# Changing a nanobody at its interface with dTTP/UTP pyrophosphatase

The target is dTTP/UTP pyrophosphatase from the TACK group.

Target sequence: MDEKIIILVSSSPRRSEILKKFKFKYKTLTPKIEEEIEGDPIEVVKRNAKKKVLDNLNTDLLGLYVGVDTIVYIDGKIIGKPKSLEEAREILRKLSGKKHKVISGIYIYDNIRGIEKFSYIETEVKLKELSEKELEWYVSTGEPMDAAGGYKIQGLGGLFIEWINGDYYNVVGLPINKLYNMIMELGLNPMEFMENNL

Starting nanobody, numbered sequentially along the chain: QVQLQESGGGLVQPGGSLRLSCAASGLDVSTNTVSWYRQAPGKERELVATTIRVVDHIQYADSVKGRFTISRDNAKNTVSLQMNSLKPEDTAVYYCNLLSPGGGKANRYWGQGTQVTVSS

In silico complex, binder last:
């Protein structure tokens, strides 16, 4: 088995697409159903990211197991994916014209060396104030239903981002620079986890 | 010279219980990943249970959850598998496996195996 491989435990195609974009060698495992938990946002993303990995460890599949959890946080509350079009409208009105945080937790377990590492990253995002026409148009596309916070910066929702302060890829769903640095902090060479034909 | 020695196998009726033991020498079970595997005739070896000390995690195959319990005794340097409510499909040779890091590699050690037969 190829020991220099990322084992991403995630059902998010956005996360695997980011790994592919940066030429990482990877496999994906699908986590069990995840439950949002109230409380401190850093502890929430830590528990969720770690649980994804630990519940899916396989001693016959050696590699660097990576779990990620990403939340939107505003006014002391965690904002998840909309459950209905009406909730999508409510979420977007809440974020409209305001700053919010996108917070990701990354948990790594190296099942070759028996070493774990956790880190988190925050990115501040400012949405423009949405007109009702813009809001109704965006909701009608269906794009809000597939994203925490009701928008995708990499999709049509990008029209509404005034600025970000932090990592673009964190807002998409996988803070790739943080992951890259965590691999180095584990004493590994990230280039060995990448394809050789750049 | 790492050695793993399984014991506790045997013949048991359906619904019965057995306790397997894996005694390790040359490495500590307290700092390594220890697993039980089984292999039935004509089938591939399958993972049954794993205990991972560094993250304090225990994992079971779906087919044995609620019936089997893995535990370790660090003073005796052993890992045990308590098998309750045994079924004929649990019949297999059970192997202890220790996964130990060393020299930047994962080193696997296997015991000889112990036969478990569940038959009326």
């Amino acid at each position: 088995m190829d020991e220099k491989i990322i084992i991403l435990v995630s059902s998010s195609p956005r996360r695997s697409e980011i790994l592919k974009k940066f030429k990482f060698k990877y496999k994906t495992l699908t986590p069990k159903i995840e439950e949002e938990i109230e409380g401190d946002p850093i502890e929430v993303v830590k528990r969720n990211a770690k649980k994804k990995v630990l519940d899916n460890l396989n001693t016959d599949l050696l590699g660097l197991y990576v779990g990620v959890d990403t939340i939107v946080y505003i006014d002391g509350k965690i904002i998840g994916k909309p459950k209905s079009l009406e909730e999508a409208r409510e979420i977007l009105r809440k974020l409209s014209g305001k700053k919010h945080k996108v917070i990701s937790g990354i948990y790594i377990y190296d099942n070759i060396r028996g070493i774990e590492k956790f880190s988190y990253i925050e990115t501040e995002v400012k949405l423009k104030e949405l007109s009702e026409k813009e809001l109704e148009w965006y909701v009608s596309t269906g794009e809000p239903m597939d994203a925490a916070g009701g928008y995708k910066i990499q999709g049509l929702g990008g029209l509404f981002i005034e600025w970000i302060n932090g990592d673009y890829y964190n807002v998409v769903g996988l803070p790739i620079n943080k992951l890259y640095n965590m691999i180095m902090e584990l004493g590994l060479n990230p280039m060995e986890f990448m394809e050789n034909n750049l | 010279q790492v050695q793993l020695q399984e014991s506790g196998g045997g013949l048991v009726q359906p619904g019965g219980s057995l306790r397997l033991s894996c005694a390790a020498s040359g490495l500590d079970v307290s700092t390594n990943t220890v697993s039980w595997y089984r292999q039935a005739p004509g089938k591939e070896r399958e993972l049954v249970a794993t205990t991972i000390r560094v993250v304090d995690h225990i994992q079971y195959a779906d087919s044995v959850k609620g019936r089997f319990t893995i535990s370790r005794d660090n003073a005796k340097n052993t890992v045990s598998l308590q098998m309750n409510s045994l079924k004929p499909e649990d019949t297999a040779v059970y192997y202890c496996n220790l996964l130990s890091p060393g020299g930047g590699k994962a080193n696997r050690y296997w015991g000889q195996g112990t036969q478990v037969t569940v038959s009326s």

All structures and outcomes described here are computed predictions, and none has been measured.

## CDR1 and CDR3 around target T59

How does T33S, in the binder's CDR1, compare with the starting design?

Result: Predicted affinity is far lower. Binder T33 only grazes target T59 and Y109, yet with serine no reliable complex is predicted. Serine keeps the hydroxyl but lacks the methyl group, so threonine's branch may help shape the binding surface. The starting design remains the template, the best design so far on which each mutant is built.

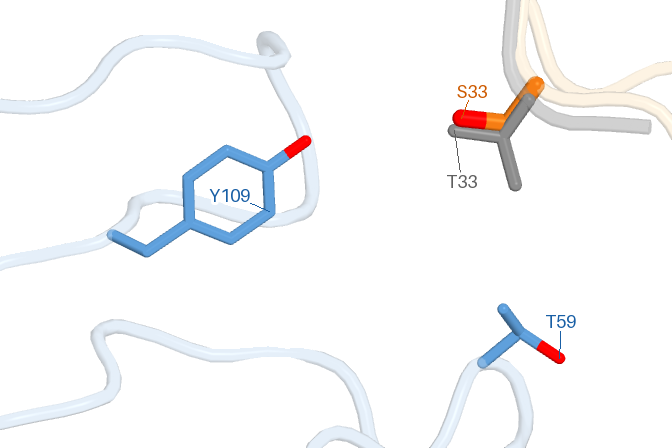
T33S beside target T59 and Y109, with the old side chain in gray, the new one in orange and target residues in blue. Here and below, any dashes link polar atoms that lie close in one sampled model; some don't hold up in repeat predictions, and the text doesn't count them.

What does R108K do in CDR3?

Result: This mutant scores far below the template. Binder R108 hydrogen-bonds to the backbone of target T59, whereas the lysine version cannot be placed with confidence. Both residues are positive, which suggests that arginine's reach and flat, hydrogen-bonding guanidinium group matter beyond charge alone.

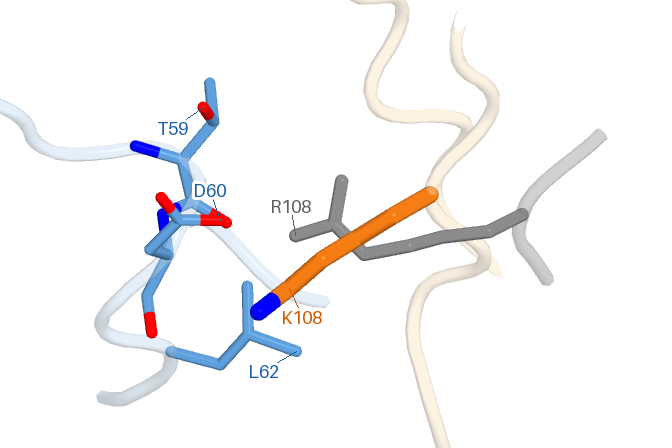
R108K with target T59, D60 and L62.

What happens with S35R+L99F, in CDR1 and CDR3?

Result: Predicted binding is greatly reduced. In the template, binder S35 lightly touches target T59, and binder L99 brushes target L62 and N111. The mutant has no dependable binding geometry. Larger side chains may crowd these target loops, though either change could be responsible.

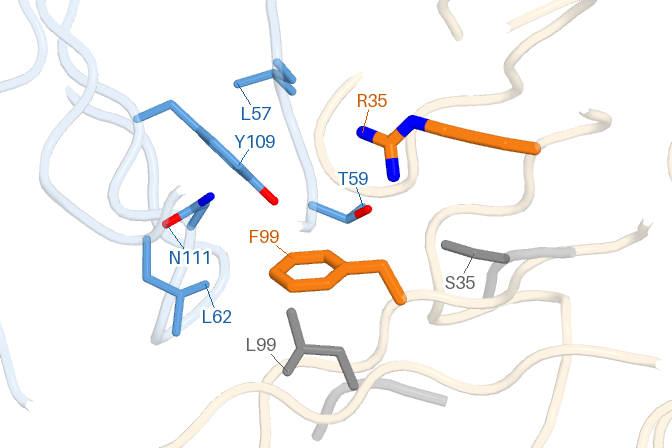
S35R+L99F among target L57, T59, L62, Y109 and N111.

## CDR2, CDR3 and the target's loops

How does Q59W+P101E, in CDR2 and CDR3, fare?

Result: It falls far below the template. Binder Q59 hydrogen-bonds to the backbone of target D55 and L57 and rests against L57, while binder P101 lies against target R113. The mutant's placement is uncertain. Tryptophan lacks glutamine's amide and glutamate lacks proline's rigidity, so either loss could explain the drop.

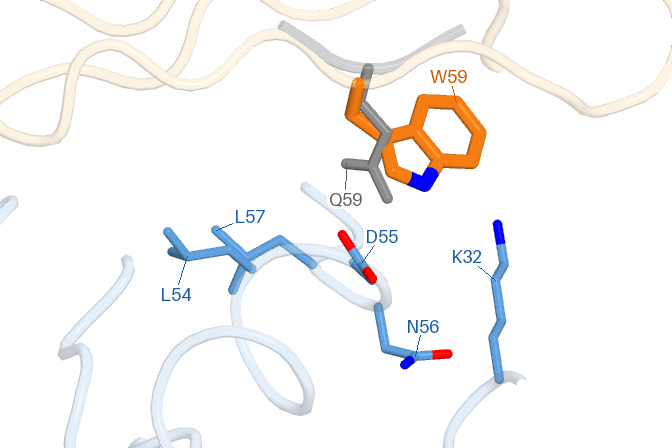
Q59W near target K32, L54, D55, N56 and L57.

What is the effect of R53P in CDR2?

Result: Predicted affinity is higher, and this mutant becomes the template. Neither the arginine nor the proline keeps a steady contact with the target at this stage. Elsewhere, binder L47 now packs against target T59 and binder I52 against target Y109, while binder Y37 loses its hydrogen bond to target T59. Proline restricts the backbone, so it may hold CDR2 in a shape that lets other residues fit more closely.

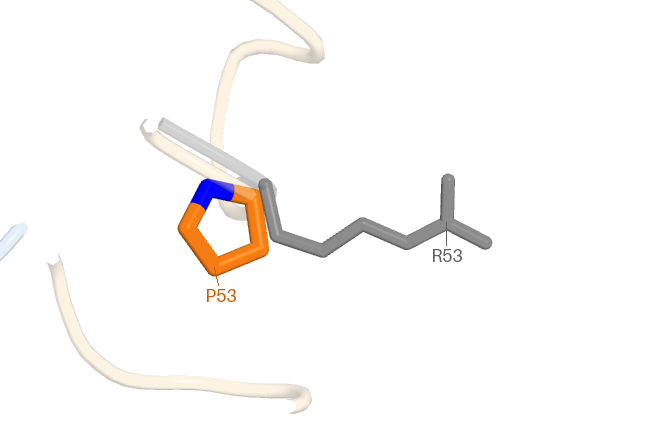
R53P, with no target residue near enough to be drawn.

With R53P in place, what does L99I do in CDR3?

Result: Predicted binding is sharply reduced. Binder L99 skims target T59, L62 and N111, whereas isoleucine presses against T59. Binder Y37 regains its hydrogen bond to target T59, but the new packing by binder L47 and I52 disappears. So does the bond that binder Q59 makes in this template to the backbone of target L54. Isoleucine branches closer to the backbone than leucine and may shift the whole binder, gaining local contact at a cost elsewhere.

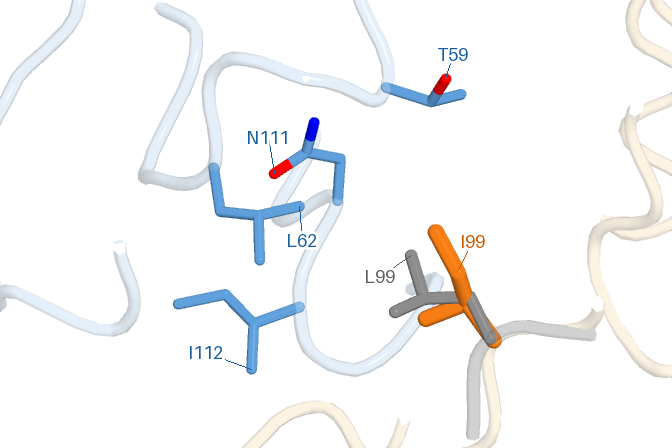
L99I with target T59, L62, N111 and I112.

## CDR2 and the target's helix and strands

How does the CDR2 pair V54Y+H57F compare with the template?

Result: It scores far below. Binder V54 sits against target Y109 and G114, and binder H57 both packs against target L54 and hydrogen-bonds to its backbone. No convincing complex emerges for the mutant. Phenylalanine's ring cannot supply that hydrogen bond, and tyrosine may be too large for valine's space, but the pair does not separate these explanations.

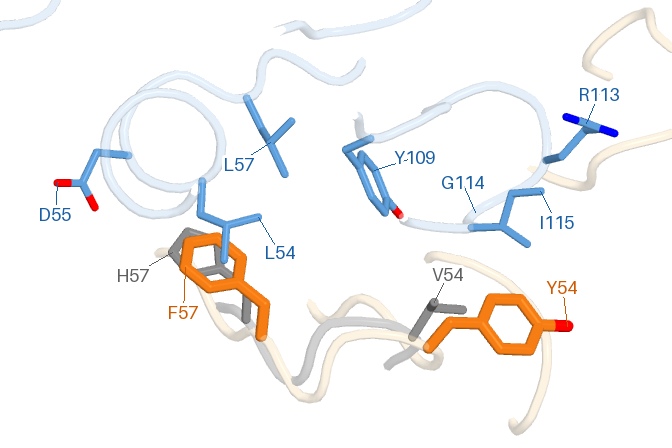
V54Y+H57F with target residues including L54, D55, L57, Y109 and G114.

What follows from V55K+Q59D, also in CDR2?

Result: Predicted affinity is much lower. Binder V55 nestles against target L54, Y109 and E116, and binder Q59 bonds to the backbone of target L54 and L57. The mutant's contacts cannot be assigned reliably. Charged aspartate cannot donate a hydrogen bond as glutamine can, and lysine might be repelled by target K50. Either effect, or both, may contribute.

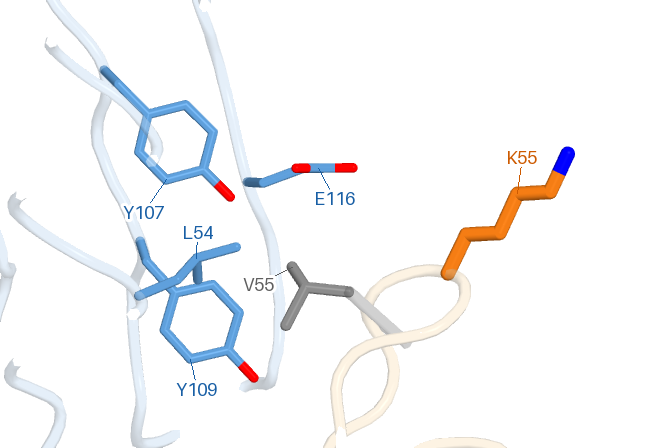
V55K beside target L54, Y107, Y109 and E116.

What does H57I+L99H do across CDR2 and CDR3?

Result: Predicted binding is strongly reduced. Isoleucine's side chain cannot reproduce the bond from binder H57 to the backbone of target L54. At binder position 99, a polar ring replaces the leucine that lightly meets target T59, L62 and N111. With no trustworthy complex and both changes made together, the cause stays open.

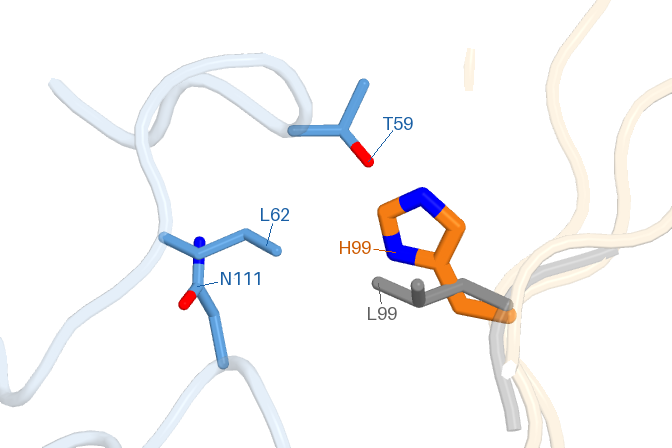
L99H laid onto the earlier design's pose, with target T59, L62 and N111.

## The target segment from L54 to L62

How does T50Y in CDR2 affect the design?

Result: The mutant scores far below the template. Binder T50 makes only glancing contact with target T59, and the tyrosine version finds no well-defined position on the target. A light contact need not mean spare room, and the ring may simply not fit.

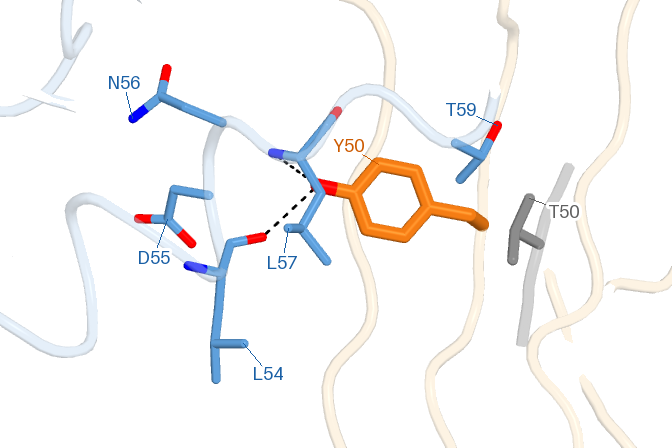
T50Y near target L54, D55, N56, L57 and T59.

What about S35D in CDR1?

Result: Predicted affinity is far lower. Binder S35 just reaches target T59, and with aspartate the complex becomes uncertain. A plausible reason is the cost of burying a negative charge against a target loop that already carries D60.

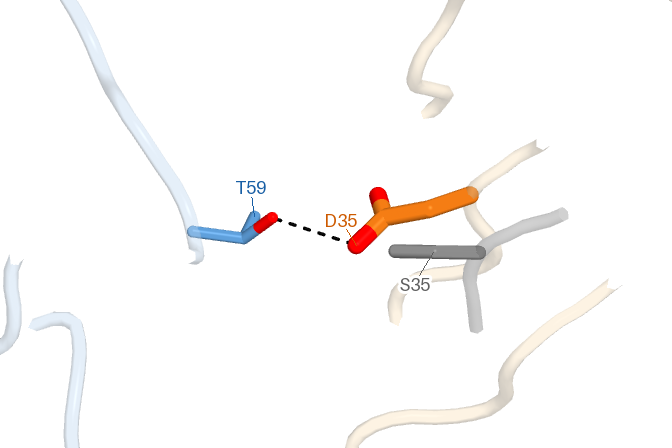
S35D beside target T59.

How does H57Y+L99S, in CDR2 and CDR3, perform?

Result: Predicted binding is greatly reduced. The template has binder H57 bonded to the backbone of target L54 and binder L99 grazing target T59, L62 and N111, but the mutant has no reliable arrangement. Tyrosine can donate a hydrogen bond, though from farther out than histidine, and serine removes most of leucine's nonpolar bulk. Either could disturb the fit.

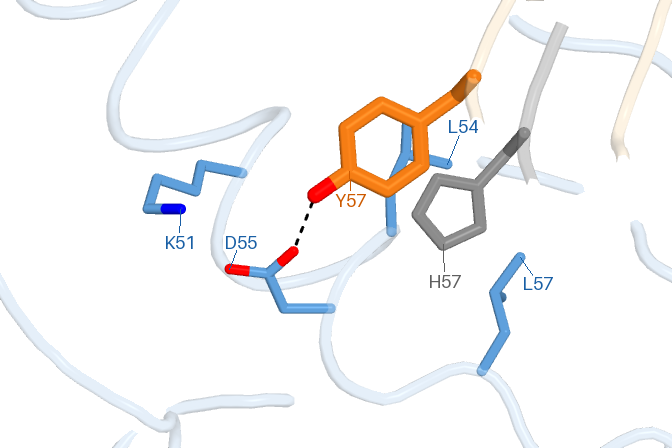
H57Y with target K51, L54, D55 and L57.

What comes of T50G+L99I?

Result: This mutant lands far below the template. Binder T50 and L99 both lie at the edge of contact with target T59, and their replacements leave the binder without a clear placement. L99I alone already produces a large drop, so glycine evidently fails to rescue it, and its own effect is unknown.

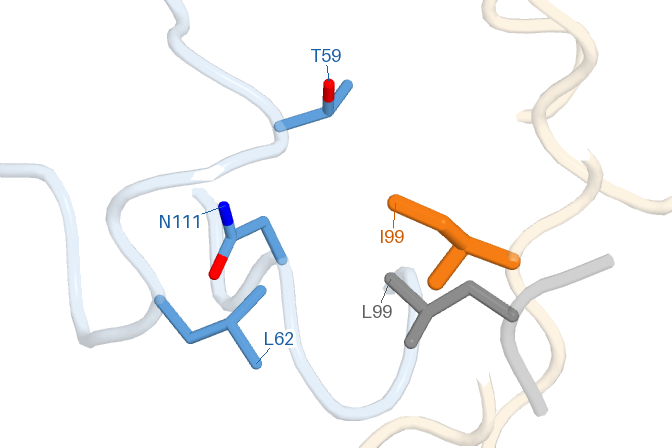
L99I near target T59, L62 and N111.

## Around target Y109 and E116

Where does S35N+V55I, in CDR1 and CDR2, stand against the template?

Result: Predicted binding is essentially unchanged, and the template is kept. Binder N35 hydrogen-bonds to and packs against target T59, which serine only brushes. Binder I55 keeps valine's contacts with target Y109 and E116 but not L54, and binder Q59 loses its bond to the backbone of target L54. Gains and losses may cancel. Asparagine is close to aspartate in size, so its tolerance here supports charge as the problem in S35D, although V55I complicates the comparison.

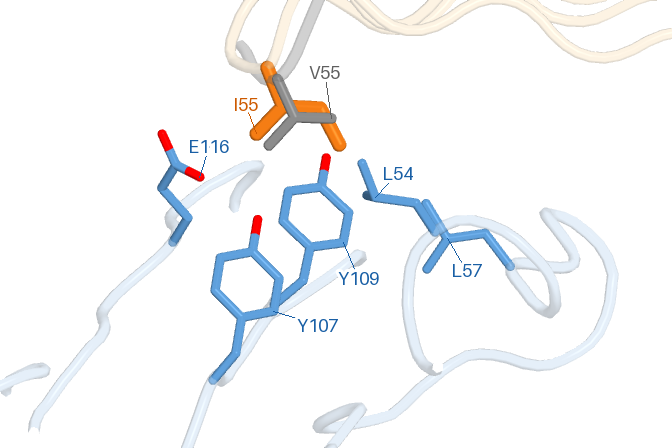
V55I with target L54, L57, Y107, Y109 and E116.

What does V55D+K105R do in CDR2 and CDR3?

Result: Predicted binding is improved, and both changes enter the template. Binder position 55 trades valine's packing against target L54, Y109 and E116 for a salt bridge between aspartate and target K50. Binder K105 grazes target I112, whereas R105 has no persistent contact. Binder V54 also moves its packing from target G114 to E116, and binder Q59 gains a bond to the backbone of target D55. Pairing opposite charges is a plausible source of the gain, but neither change is tested alone.

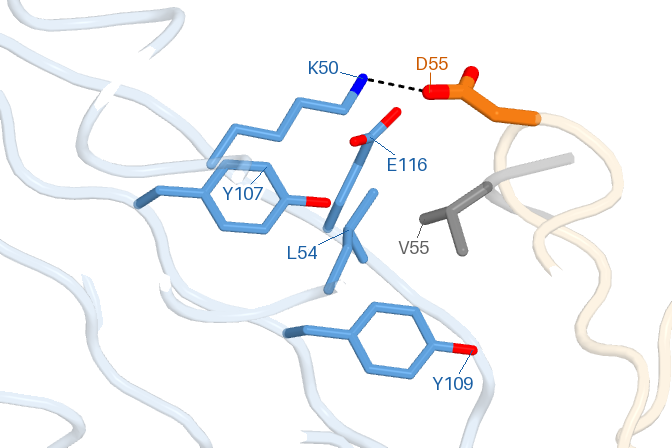
V55D with target K50, L54, Y107, Y109 and E116.

On this template, how does V54Y+P101M fare?

Result: Predicted affinity is much lower, so neither change is kept. Binder V54 rests against target Y109 and E116, and binder P101 against target I112 and R113. The mutant yields no credible complex. Tyrosine may crowd the target's strands, and methionine may loosen CDR3. Both ideas fit the earlier mutants at these positions, but neither position is ever changed alone.

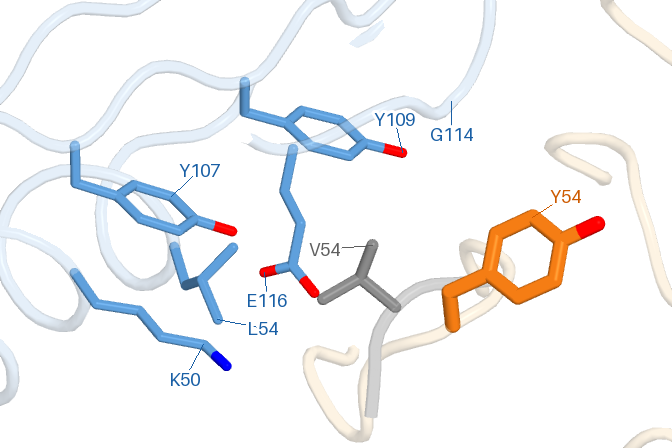
V54Y laid onto the earlier design's pose, with target K50, L54, Y107, Y109, G114 and E116.

## The whole interface

The best design is R53P+V55D+K105R. It scores far above the starting nanobody, and its interface is predicted with confidence.

Final sequence: QVQLQESGGGLVQPGGSLRLSCAASGLDVSTNTVSWYRQAPGKERELVATTIPVDDHIQYADSVKGRFTISRDNAKNTVSLQMNSLKPEDTAVYYCNLLSPGGGRANRYWGQGTQVTVSS

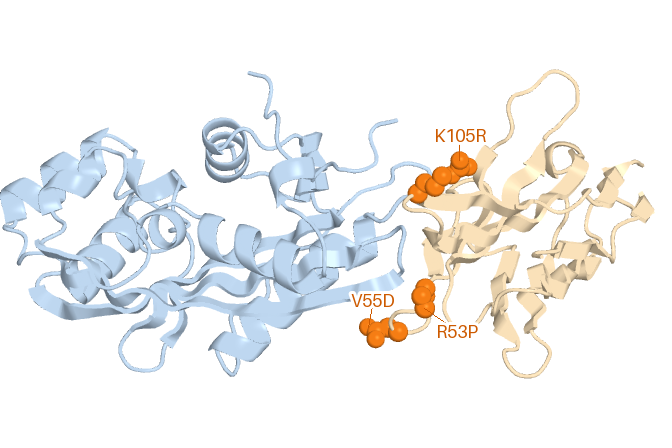
The final complex, with the target in pale blue, the binder in pale orange and side chains that differ from the start as orange spheres.

The predictions favor a binder that hydrogen-bonds along the target segment from L54 to D60, largely through the target's backbone. Binder H57 bonds to target L54, binder Q59 to target D55 and L57, and binder R108 to target T59. From the binder's framework, Y37 bonds to target D60 and L47 lies against target T59. The geometry of the polar groups appears important, since even lysine cannot stand in for R108.

Beside this polar strip, the predictions favor modestly sized nonpolar side chains. Binder I52, P53 and V54 together cover target L57, Y109, G114 and E116, while binder P101 and A106 meet the target loop at I112 and R113. Proline at binder position 53 is the only change shown to help by itself, probably through loop shape. Aspartate at binder position 55, facing target K50, is favored in combination with R105.

The predictions argue against treating light contacts as free space. Binder T33, T50 and L99 are best kept, and position 35 appears to suit a small, neutral, polar residue. Also disfavored, though only on the evidence of paired changes, are tyrosine at binder position 54, lysine at 55, and the tested replacements of H57, Q59 and P101.